User: The target here is GF14 phi, a 14-3-3-like protein from flowering plants, and the site is chemically mixed. Helices carrying Arg63, Arg67, Lys129 and Arg136 lie close to greasy residues such as Met64, Ile68, Leu181 and Ile227, with acidic Glu140 and Glu189 nearby. A binder has to answer charge and grease together. The one we start from is a nanobody, numbered straight along its chain.

Target sequence: MAPSVKQTREDLICKAKLAEKAERYDDMVKFMEKIAVTCSGNLTVEERNLFASSFKSVIGTRRMAWRIVSSIGKKDESDGKEQQSEIARDYLTEIEIELTEICERILKLLDQKLIPAAKDADSKVSYLKLKGDYYRYMAEYMVGSERKDAAENTLKTYKAAQDIATKELTPASHLRLGLVLNFSVFYYEILNSSDKACALAKEAFEAAVSEMEGAEGDESFADSAMIIQLLRDNLKLWTGEDEDEIMEPSE

Starting nanobody: EVQLVESGGGLVQPGGSLRLSCAASGFNIRNLDAAWFRQAPGKEREFVAESNFDGGTRYGASVVGRFTMSRDDSKNTVYLQMNSLRAEDTAVYYCAAGPDFRSLGGIGYWGQGTLVTVSS

Predicted starting complex, target first:
């Protein structure tokens, strides 16, 4: 199967990029799924990024739709527009079905193809972070026991990724920082634990700044610097204080 | 088609004022997370202002007290009023909106930016 797999793989990558430019994100996902399945989950860095980007685009439109319709429905209820509020809730249910279908689709690929084939720390951390991300997205709209289960899976998965990242990646690694960024958002937005969110973000921020201080001007840290800025921005938002009141790095 | 389009940039004297607009199309920006960022030449992107999903607003320390974020829901537009401008405010200003531009790998919509130059 090697010659047809190689040619199909290159064609599928090209189609995935075309689908992205054409804003046909469902097609983009289909092409990246075919690559993941036919290559037994052994993706290159470029393919891994395209795979993540395809699902980000597909889930993103539904996550956006959920927030918009939820916001409209709450305003309709507050304005006394009872029928419009009920229609919005019914439509939210349809969107939530789509969200669940997309999340389960990527989680299956991660569990059955991508994570088992991951051999280096970069791939393992990337796929475990991605798995945690999609459980977190499920927790955004789920309620009751389903939300509790999604949150428990998010926590377990992010912790597994973090264990690998702290052992195998340096504090200034953009993969390690990206994991901490999303993990801290999970603490804040899903678990309502601003203390844990801030502690995690601050610790990662301080360790990364310390490492980068010894390598000033290194262009390879451009991605890491961006994520560090996002961590700082989130800390400011979550504390509700300006820069003068945020705790400074202690080391 | 989803778009964010910034406008209102230009050349302004130190101490002057400018009002930036970010018009959304293809979705409703009301009650979404929305933010302004800026990037000066040779510098990294910097957070300027944010209006959270639940209505709170926050400002970067370099602009607090001088910049104000506001909305006009009827025009699907958010604004950044910039007062007491300084040379260090010279940058391309970007509007962002979406459910998750605070986490890596989430979806956020970005505009193409509008240039503000503060120069005597």
């Amino acid at each position: 199967m090697a010659p047809s797999v190689k040619q199909t793989r290159e064609d599928l990558i090209c189609k995935a990029k075309l689908a992205e430019k054409a804003e046909r994100y469902d097609d983009m996902v289909k092409f990246m799924e075919k690559i993941a399945v036919t290559c037994s989950g052994n993706l290159t860095v470029e393919e891994r990024n395209l795979f993540a980007s395809s699902f980000k685009s597909v889930i993103g439109t539904r996550r956006m739709a959920w927030r918009i319709v939820s916001s409209i429905g709450k305003k309709d209820e507050s304005d006394g527009k009872e029928q419009q509020s009920e229609i919005a809730r019914d439509y939210l249910t349809e969107i939530e079905i789509e969200l669940t279908e997309i999340c389960e689709r990527i989680l299956k690929l991660l569990d059955q193809k991508l994570i088992p084939a991951a051999k280096d720390a970069d791939s393992k951390v990337s796929y475990l972070k991605l798995k945690g991300d999609y459980y977190r997205y499920m927790a955004e709209y789920m309620v009751g026991s389903e939300r509790k289960d999604a949150a428990e899976n998010t926590l377990k998965t992010y912790k597994a990724a973090q264990d690998i990242a702290t052992k195998e990646l340096t504090p200034a690694s953009h993969l390690r920082l990206g994991l901490v960024l999303n993990f801290s958002v999970f603490y804040y937005e899903i678990l309502n634990s601003s203390d844990k969110a801030c502690a995690l973000a601050k610790e990662a921020f301080e360790a990364a700044v310390s490492e980068m201080e010894g390598a000033e001007g290194d262009e390879s840290f451009a991605d890491s610097a961006m994520i560090i800025q996002l961590l700082r921005d989130n800390l400011k938002l979550w504390t509700g204080e300006d820069e003068d009141e945020i705790m400074e790095p202690s080391e | 088609e989803v778009q964010l389009v910034e406008s209102g940039g230009g050349l302004v004297q130190p101490g002057g004022s400018l009002r930036l607009s970010c018009a959304a199309s293809g979705f409703n920006i009301r009650n979404l997370d929305a933010a302004w960022f800026r990037q000066a030449p040779g510098k990294e992107r910097e957070f300027v202002a944010e209006s959270n999903f639940d209505g709170g607003t926050r400002y970067g320390a370099s602009v607090v007290g001088r910049f104000t974020m506001s909305r006009d829901d009827s025009k699907n537009t958010v604004y950044l009023q910039m007062n007491s401008l300084r040379a260090e405010d010279t940058a391309v200003y970007y509007c962002a909106a979406g459910p998750d531009f605070r986490s890596l790998g989430g979806i956020g919509y970005w505009g193409q930016g509008t240039l503000v130059t503060v120069s005597s």

Advisor: One caution applies throughout: the structures and the outcomes are all computed, with binding judged by how a model scores the interface, and nothing has been measured. The starting sequence is our first parent sequence, and a change joins it only when the variant ranks higher.

User: Start with CDR3. What about Ser103→Gly?

Advisor: Binder Ser103 packs against the target's Asn182. Removing its side chain is predicted to be very damaging, so serine stays. The model gives no dependable pose for the variant, so its new contacts can't be read. Glycine has no hydroxyl to offer polar Asn182, which may be part of the loss.

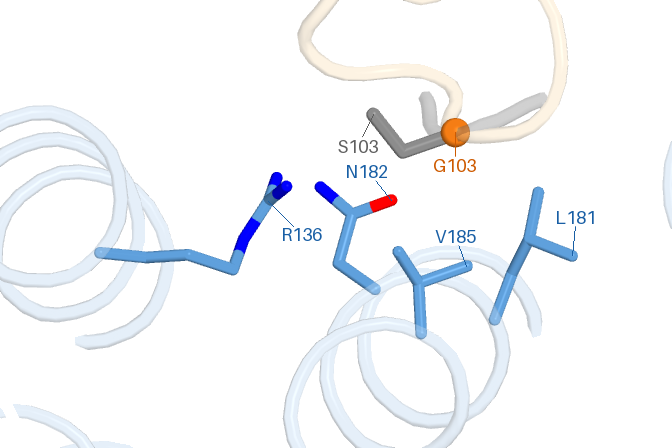
Ser103→Gly, with the old side chain in gray, the new residue in orange and target residues Arg136, Leu181, Asn182 and Val185 in blue. Here and below, any dashes link polar atoms that lie close in one sampled model; the discussion ignores those that don't recur across predictions.

User: And a larger residue there, Ser103→Ile?

Advisor: The starting contact is the same, serine against target Asn182. This variant, too, is far less likely to bind, by the model, and the parent sequence is unchanged. Again the placement is too uncertain to interpret. Isoleucine adds bulk but, like glycine, lacks the hydroxyl, so a small polar side chain may be what suits this spot.

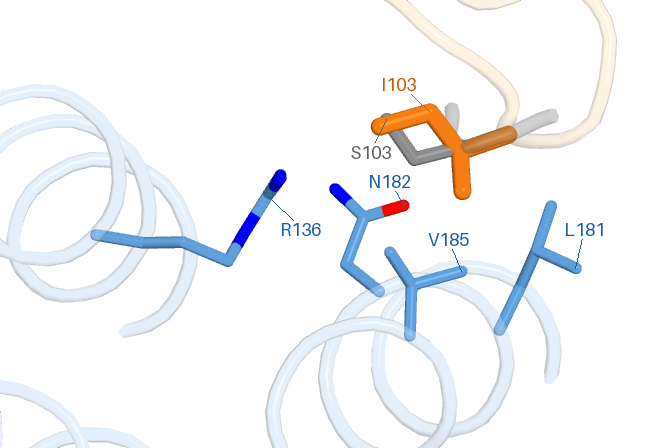
Ser103→Ile beside target residues Arg136, Leu181, Asn182 and Val185.

User: Next, two changes in CDR3 together: Ala97→Ser + Ile107→Leu.

Advisor: Ala97 only grazes the target's Met64, while Ile107 packs on Lys56 and Gly60. The pair ranks higher than the parent sequence, and both changes are carried forward. Leu107 keeps Gly60 but not Lys56, and Ser97 has no lasting contact. The whole pose shifts: the backbone of binder Arg45 now hydrogen-bonds to target Gln229, and binder Asp100 moves away from target Glu140. Easing that clash of like charges may help, but the two changes can't be separated.

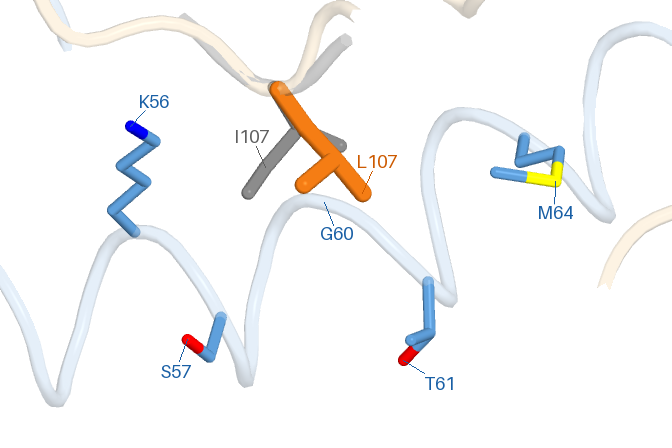
Ile107→Leu beside target residues Lys56, Ser57, Gly60, Thr61 and Met64.

User: Now Asn28→Arg in CDR1 + Leu107→Asp in CDR3?

Advisor: Asn28 packs on target Ile68, and Leu107 on target Gly60. The predicted effect is strongly negative, so neither change is kept. No trustworthy pose emerges. Both changes put a charge where an uncharged side chain had been making contact, which may be costly, though the variant can't say which one matters more.

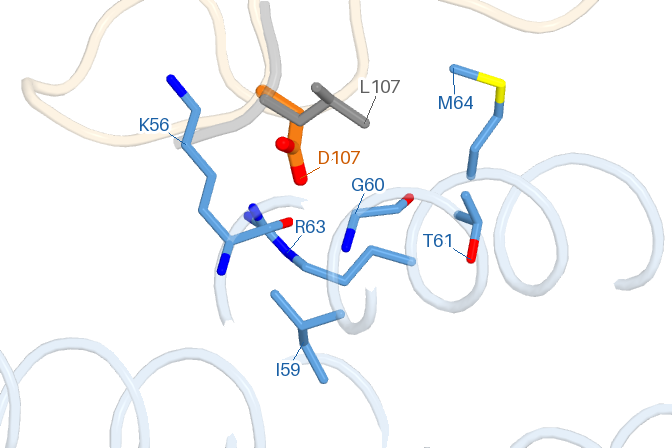
Leu107→Asp beside target residues Lys56, Ile59, Gly60, Thr61, Arg63 and Met64.

User: What does Arg30→Tyr do, also in CDR1?

Advisor: Arg30 makes only slight contact with the target's Ile68. Replacing it is computed to be favorable, and Tyr30 joins the parent sequence. The new ring packs on target Ile72, and binder Leu107 now reaches Thr61 as well, although the backbone hydrogen bond from Pro99 to target Arg67 disappears. An aromatic side chain probably suits greasy Ile72 better than a charged one.

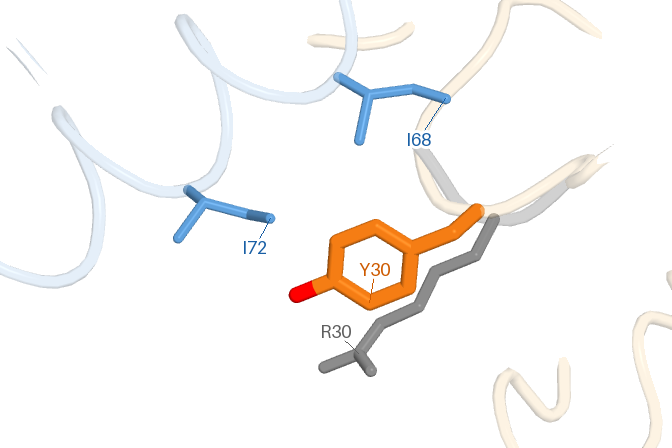
Arg30→Tyr beside target residues Ile68 and Ile72.

User: Gly105 in CDR3 looks small. How about Gly105→Met?

Advisor: Gly105 lies near target Lys56 and Tyr137 with little real contact. Filling the space is predicted to be severely damaging, and glycine stays. Met105 does pack on target Ala52 and Lys56, but Leu32 lets go of Met64, Leu107 lets go of Thr61, and Asp100 sits near target Glu140 and Glu189, which share its charge. The added bulk may be displacing better contacts.

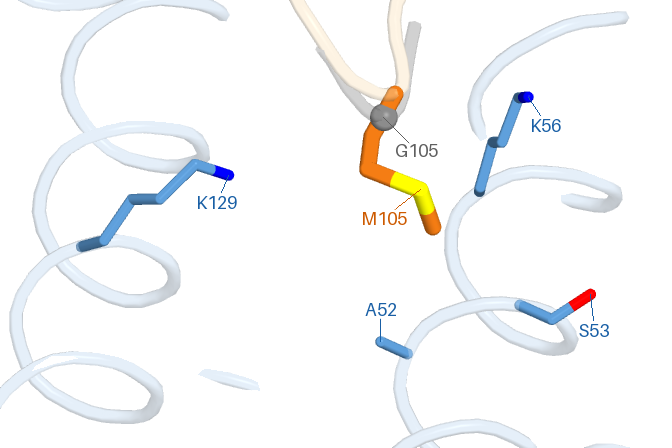
Gly105→Met beside target residues Ala52, Ser53, Lys56 and Lys129.

User: Then a smaller step at that position, joined to its neighbor: Phe101→Tyr + Gly105→Ser?

Advisor: Phe101 scarcely meets target Leu230, and Gly105 is as before. The variant ranks far lower, and the parent sequence stands. Tyr101 and Ser105 make only glancing contacts themselves. The larger differences are elsewhere: Asp33 loses its salt bridge with target Arg67, Leu32 loses Met64, and Asp100 again nears Glu140 and Glu189. Losing the Asp33 pairing could explain much of the drop, but not which change causes it.

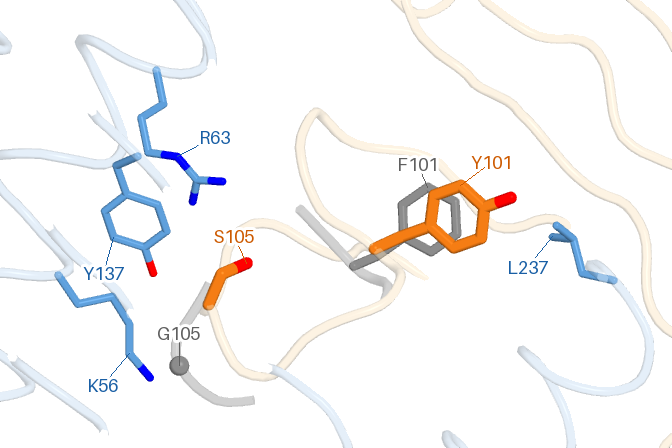
Phe101→Tyr and Gly105→Ser beside target residues Lys56, Arg63, Tyr137 and Leu237.

User: Try Pro99→Asn, near the start of CDR3.

Advisor: Pro99 packs on the target's Arg63 and Met64. By the model, the variant is much less likely to bind, so proline remains. Its pose is too unsure to show what asparagine touches. A polar side chain is probably a poorer partner for Met64 than greasy proline.

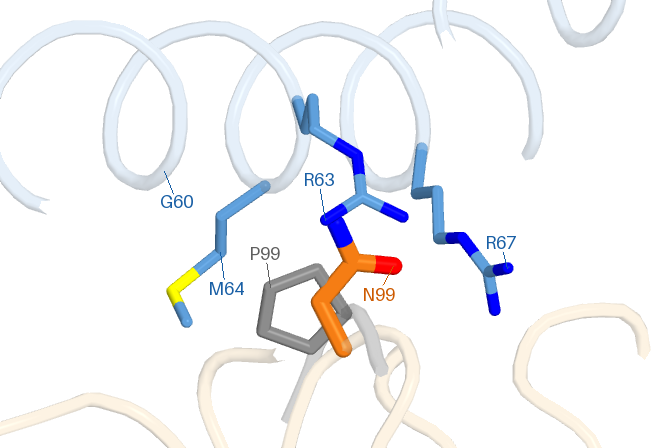
Pro99→Asn beside target residues Gly60, Arg63, Met64 and Arg67.

User: What of a subtle one, Leu104→Ile?

Advisor: Leu104, in CDR3, packs on target Lys129 and Ile227, and its backbone hydrogen-bonds to Lys129 and Asn182. The change is predicted to be advantageous, and Ile104 enters the parent sequence. It packs instead on target Gly178 and Leu181 and keeps the backbone bond to Asn182. Pro99 regains its backbone bond to Arg67, while Asp100 loses a salt bridge with Arg136 and Leu107 loses Thr61. Both side chains are greasy and equal in size, so the gain may come from how the branched shape fits.

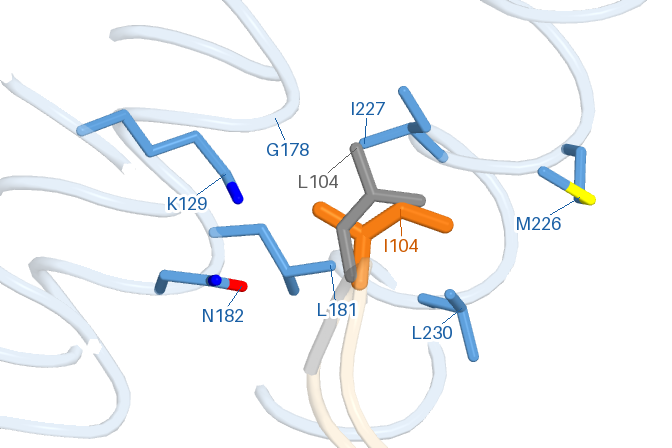
Leu104→Ile beside target residues Lys129, Gly178, Leu181, Asn182, Met226, Ile227 and Leu230.

User: Moving to CDR2, what about Gly55→Asn?

Advisor: Gly55 has no lasting contact with the target. The change is predicted to be tolerated, with essentially no difference in rank, so it isn't adopted. Asn55 touches nothing either. Elsewhere, Asp54 pairs with target Lys74 and Asp100 with target Arg136, yet these extra salt bridges bring no predicted gain, and the contacts don't show why.

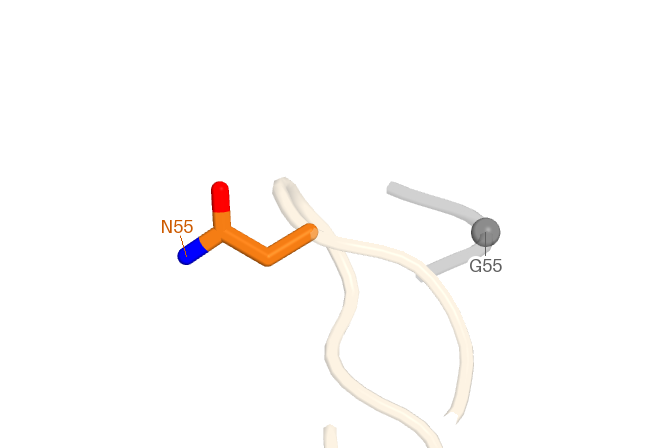
Gly55→Asn, with the old binder laid onto the new pose and no target residue close enough to be drawn.

User: And Asp33→Ser in CDR1?

Advisor: Asp33 forms a salt bridge with target Arg67. Its loss is computed to be highly unfavorable, so aspartate stays. Ser33 has no steady contact, and Asn31 no longer packs on Ile68. Tyr30 does pack on Ile72, and Asp100 pairs with Arg136, but neither makes up the difference. Serine carries no charge to answer Arg67, the likeliest reason.

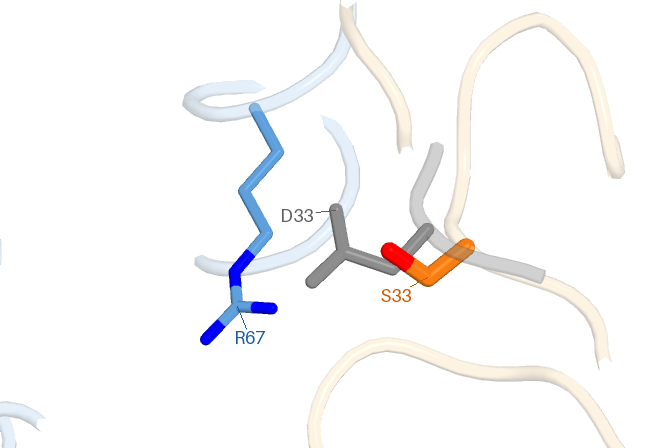
Asp33→Ser beside target residue Arg67.

User: Two tryptophans next: Asn28→Trp + Asp100→Trp.

Advisor: Asn28 packs on target Ile68, and Asp100 packs on and forms a salt bridge with target Arg63. Together the changes are predicted to be very damaging, and neither is kept. The model can't place this variant reliably. Trp100 gives up the negative charge facing Arg63, a plausible cause, but Trp28 may contribute too.

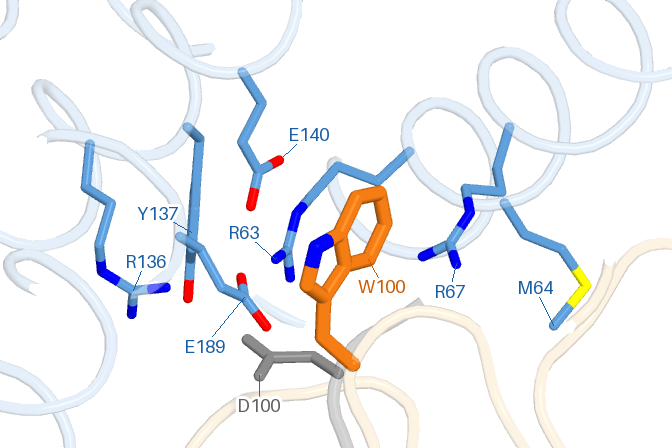
Asp100→Trp beside target residues Arg63, Met64, Arg67, Arg136, Tyr137, Glu140 and Glu189.

User: So test that position alone, with Asp100→Ser?

Advisor: The old contact is the same salt bridge with target Arg63. This single change also ranks far lower, and the parent sequence holds. No pose is secure enough to describe. Serine is small where tryptophan is large, but both are uncharged, so the missing negative charge is the simplest explanation for both variants.

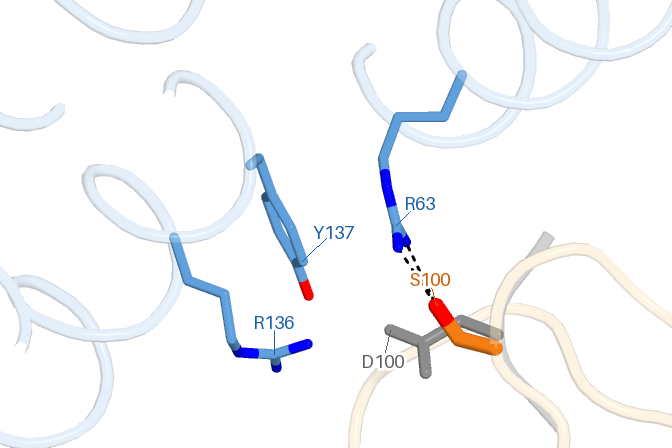
Asp100→Ser beside target residues Arg63, Arg136 and Tyr137.

User: How does Asp33→Tyr + Leu107→Phe fare?

Advisor: Asp33 pairs with target Arg67, and Leu107 packs on target Gly60. The predicted effect is heavily negative, and both original residues stay. The binding pose is left unresolved. Tyr33, like Ser33, can't supply the acid's charge, which probably accounts for at least part of the loss. What Phe107 does alone remains unknown.

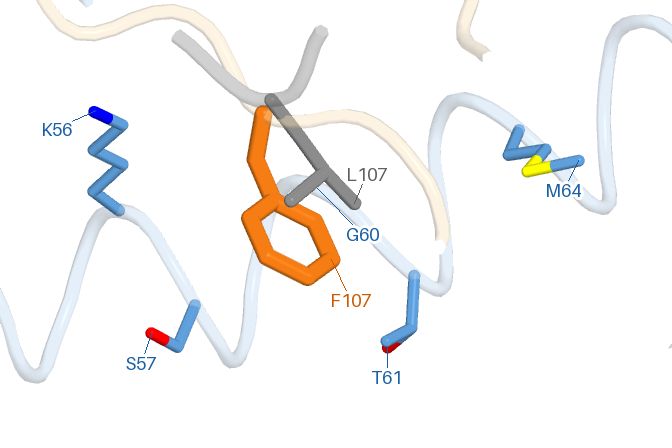
Leu107→Phe beside target residues Lys56, Ser57, Gly60, Thr61 and Met64.

User: And Ile104→Leu + Gly105→Phe?

Advisor: Ile104 packs on target Gly178 and Leu181, and Gly105 barely meets Lys56 and Tyr137. The pair is much less likely to bind, by the model, and is not carried forward. Its contacts can't be read with confidence. Leu104 merely restores an earlier parent sequence, which ranked lower but not drastically so; the bulk of Phe105 therefore probably adds to the harm, as Met105 did.

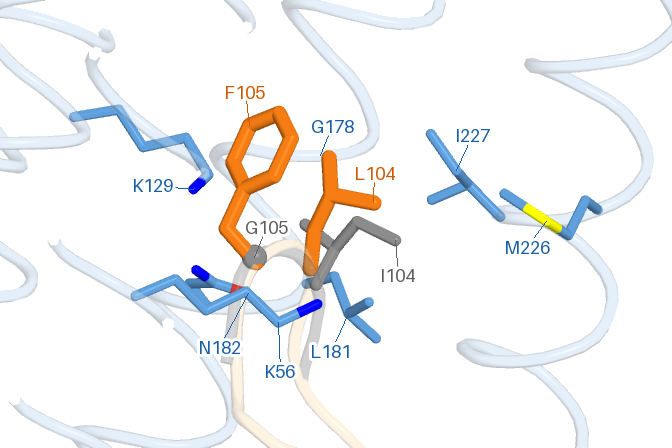
Ile104→Leu and Gly105→Phe beside target residues Lys56, Lys129, Gly178, Leu181, Asn182, Met226 and Ile227.

User: Which design is the best overall, then?

Advisor: The current parent sequence, which carries Arg30→Tyr, Ala97→Ser, Leu104→Ile and Ile107→Leu. It ranks far higher than the starting nanobody, and its predicted interface is a confident one.

Best design: EVQLVESGGGLVQPGGSLRLSCAASGFNIYNLDAAWFRQAPGKEREFVAESNFDGGTRYGASVVGRFTMSRDDSKNTVYLQMNSLRAEDTAVYYCASGPDFRSIGGLGYWGQGTLVTVSS

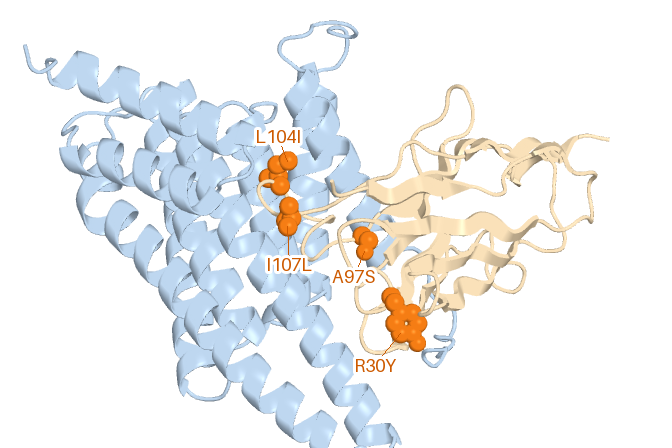
The whole final complex, with the target in pale blue, the binder in pale orange and the side chains that differ from the start as orange spheres.

User: What does this target want from a binder?

Advisor: The predictions favor acids facing its basic helices: Asp33 for Arg67 and Asp100 for Arg63. Every uncharged replacement tried at either position ranks far lower. Between them, they favor compact, greasy side chains: Pro99 against Arg63 and Met64, Ile104 over Gly178 and Leu181, and Leu107 on Gly60. Leu32, never varied, packs on Met64, Arg67 and Ile68. At the edge, Glu44 pairs with Arg232 and Arg45 with Asp233, though these too are untested.

Position 103 seems to need serine, although the final design shows no firm contact there, so the reason is unsure. Tyrosine is favored over arginine at 30, but its contact with Ile72 comes and goes between models. Position 105 is best left as glycine: methionine alone is predicted to be severely damaging, while serine and phenylalanine were tried only alongside other changes. The same doubt covers charge or bulk at 28 and 107. Above all, avoid giving up the acids at 33 and 100, and don't count on a new contact to repay the loss of an established one.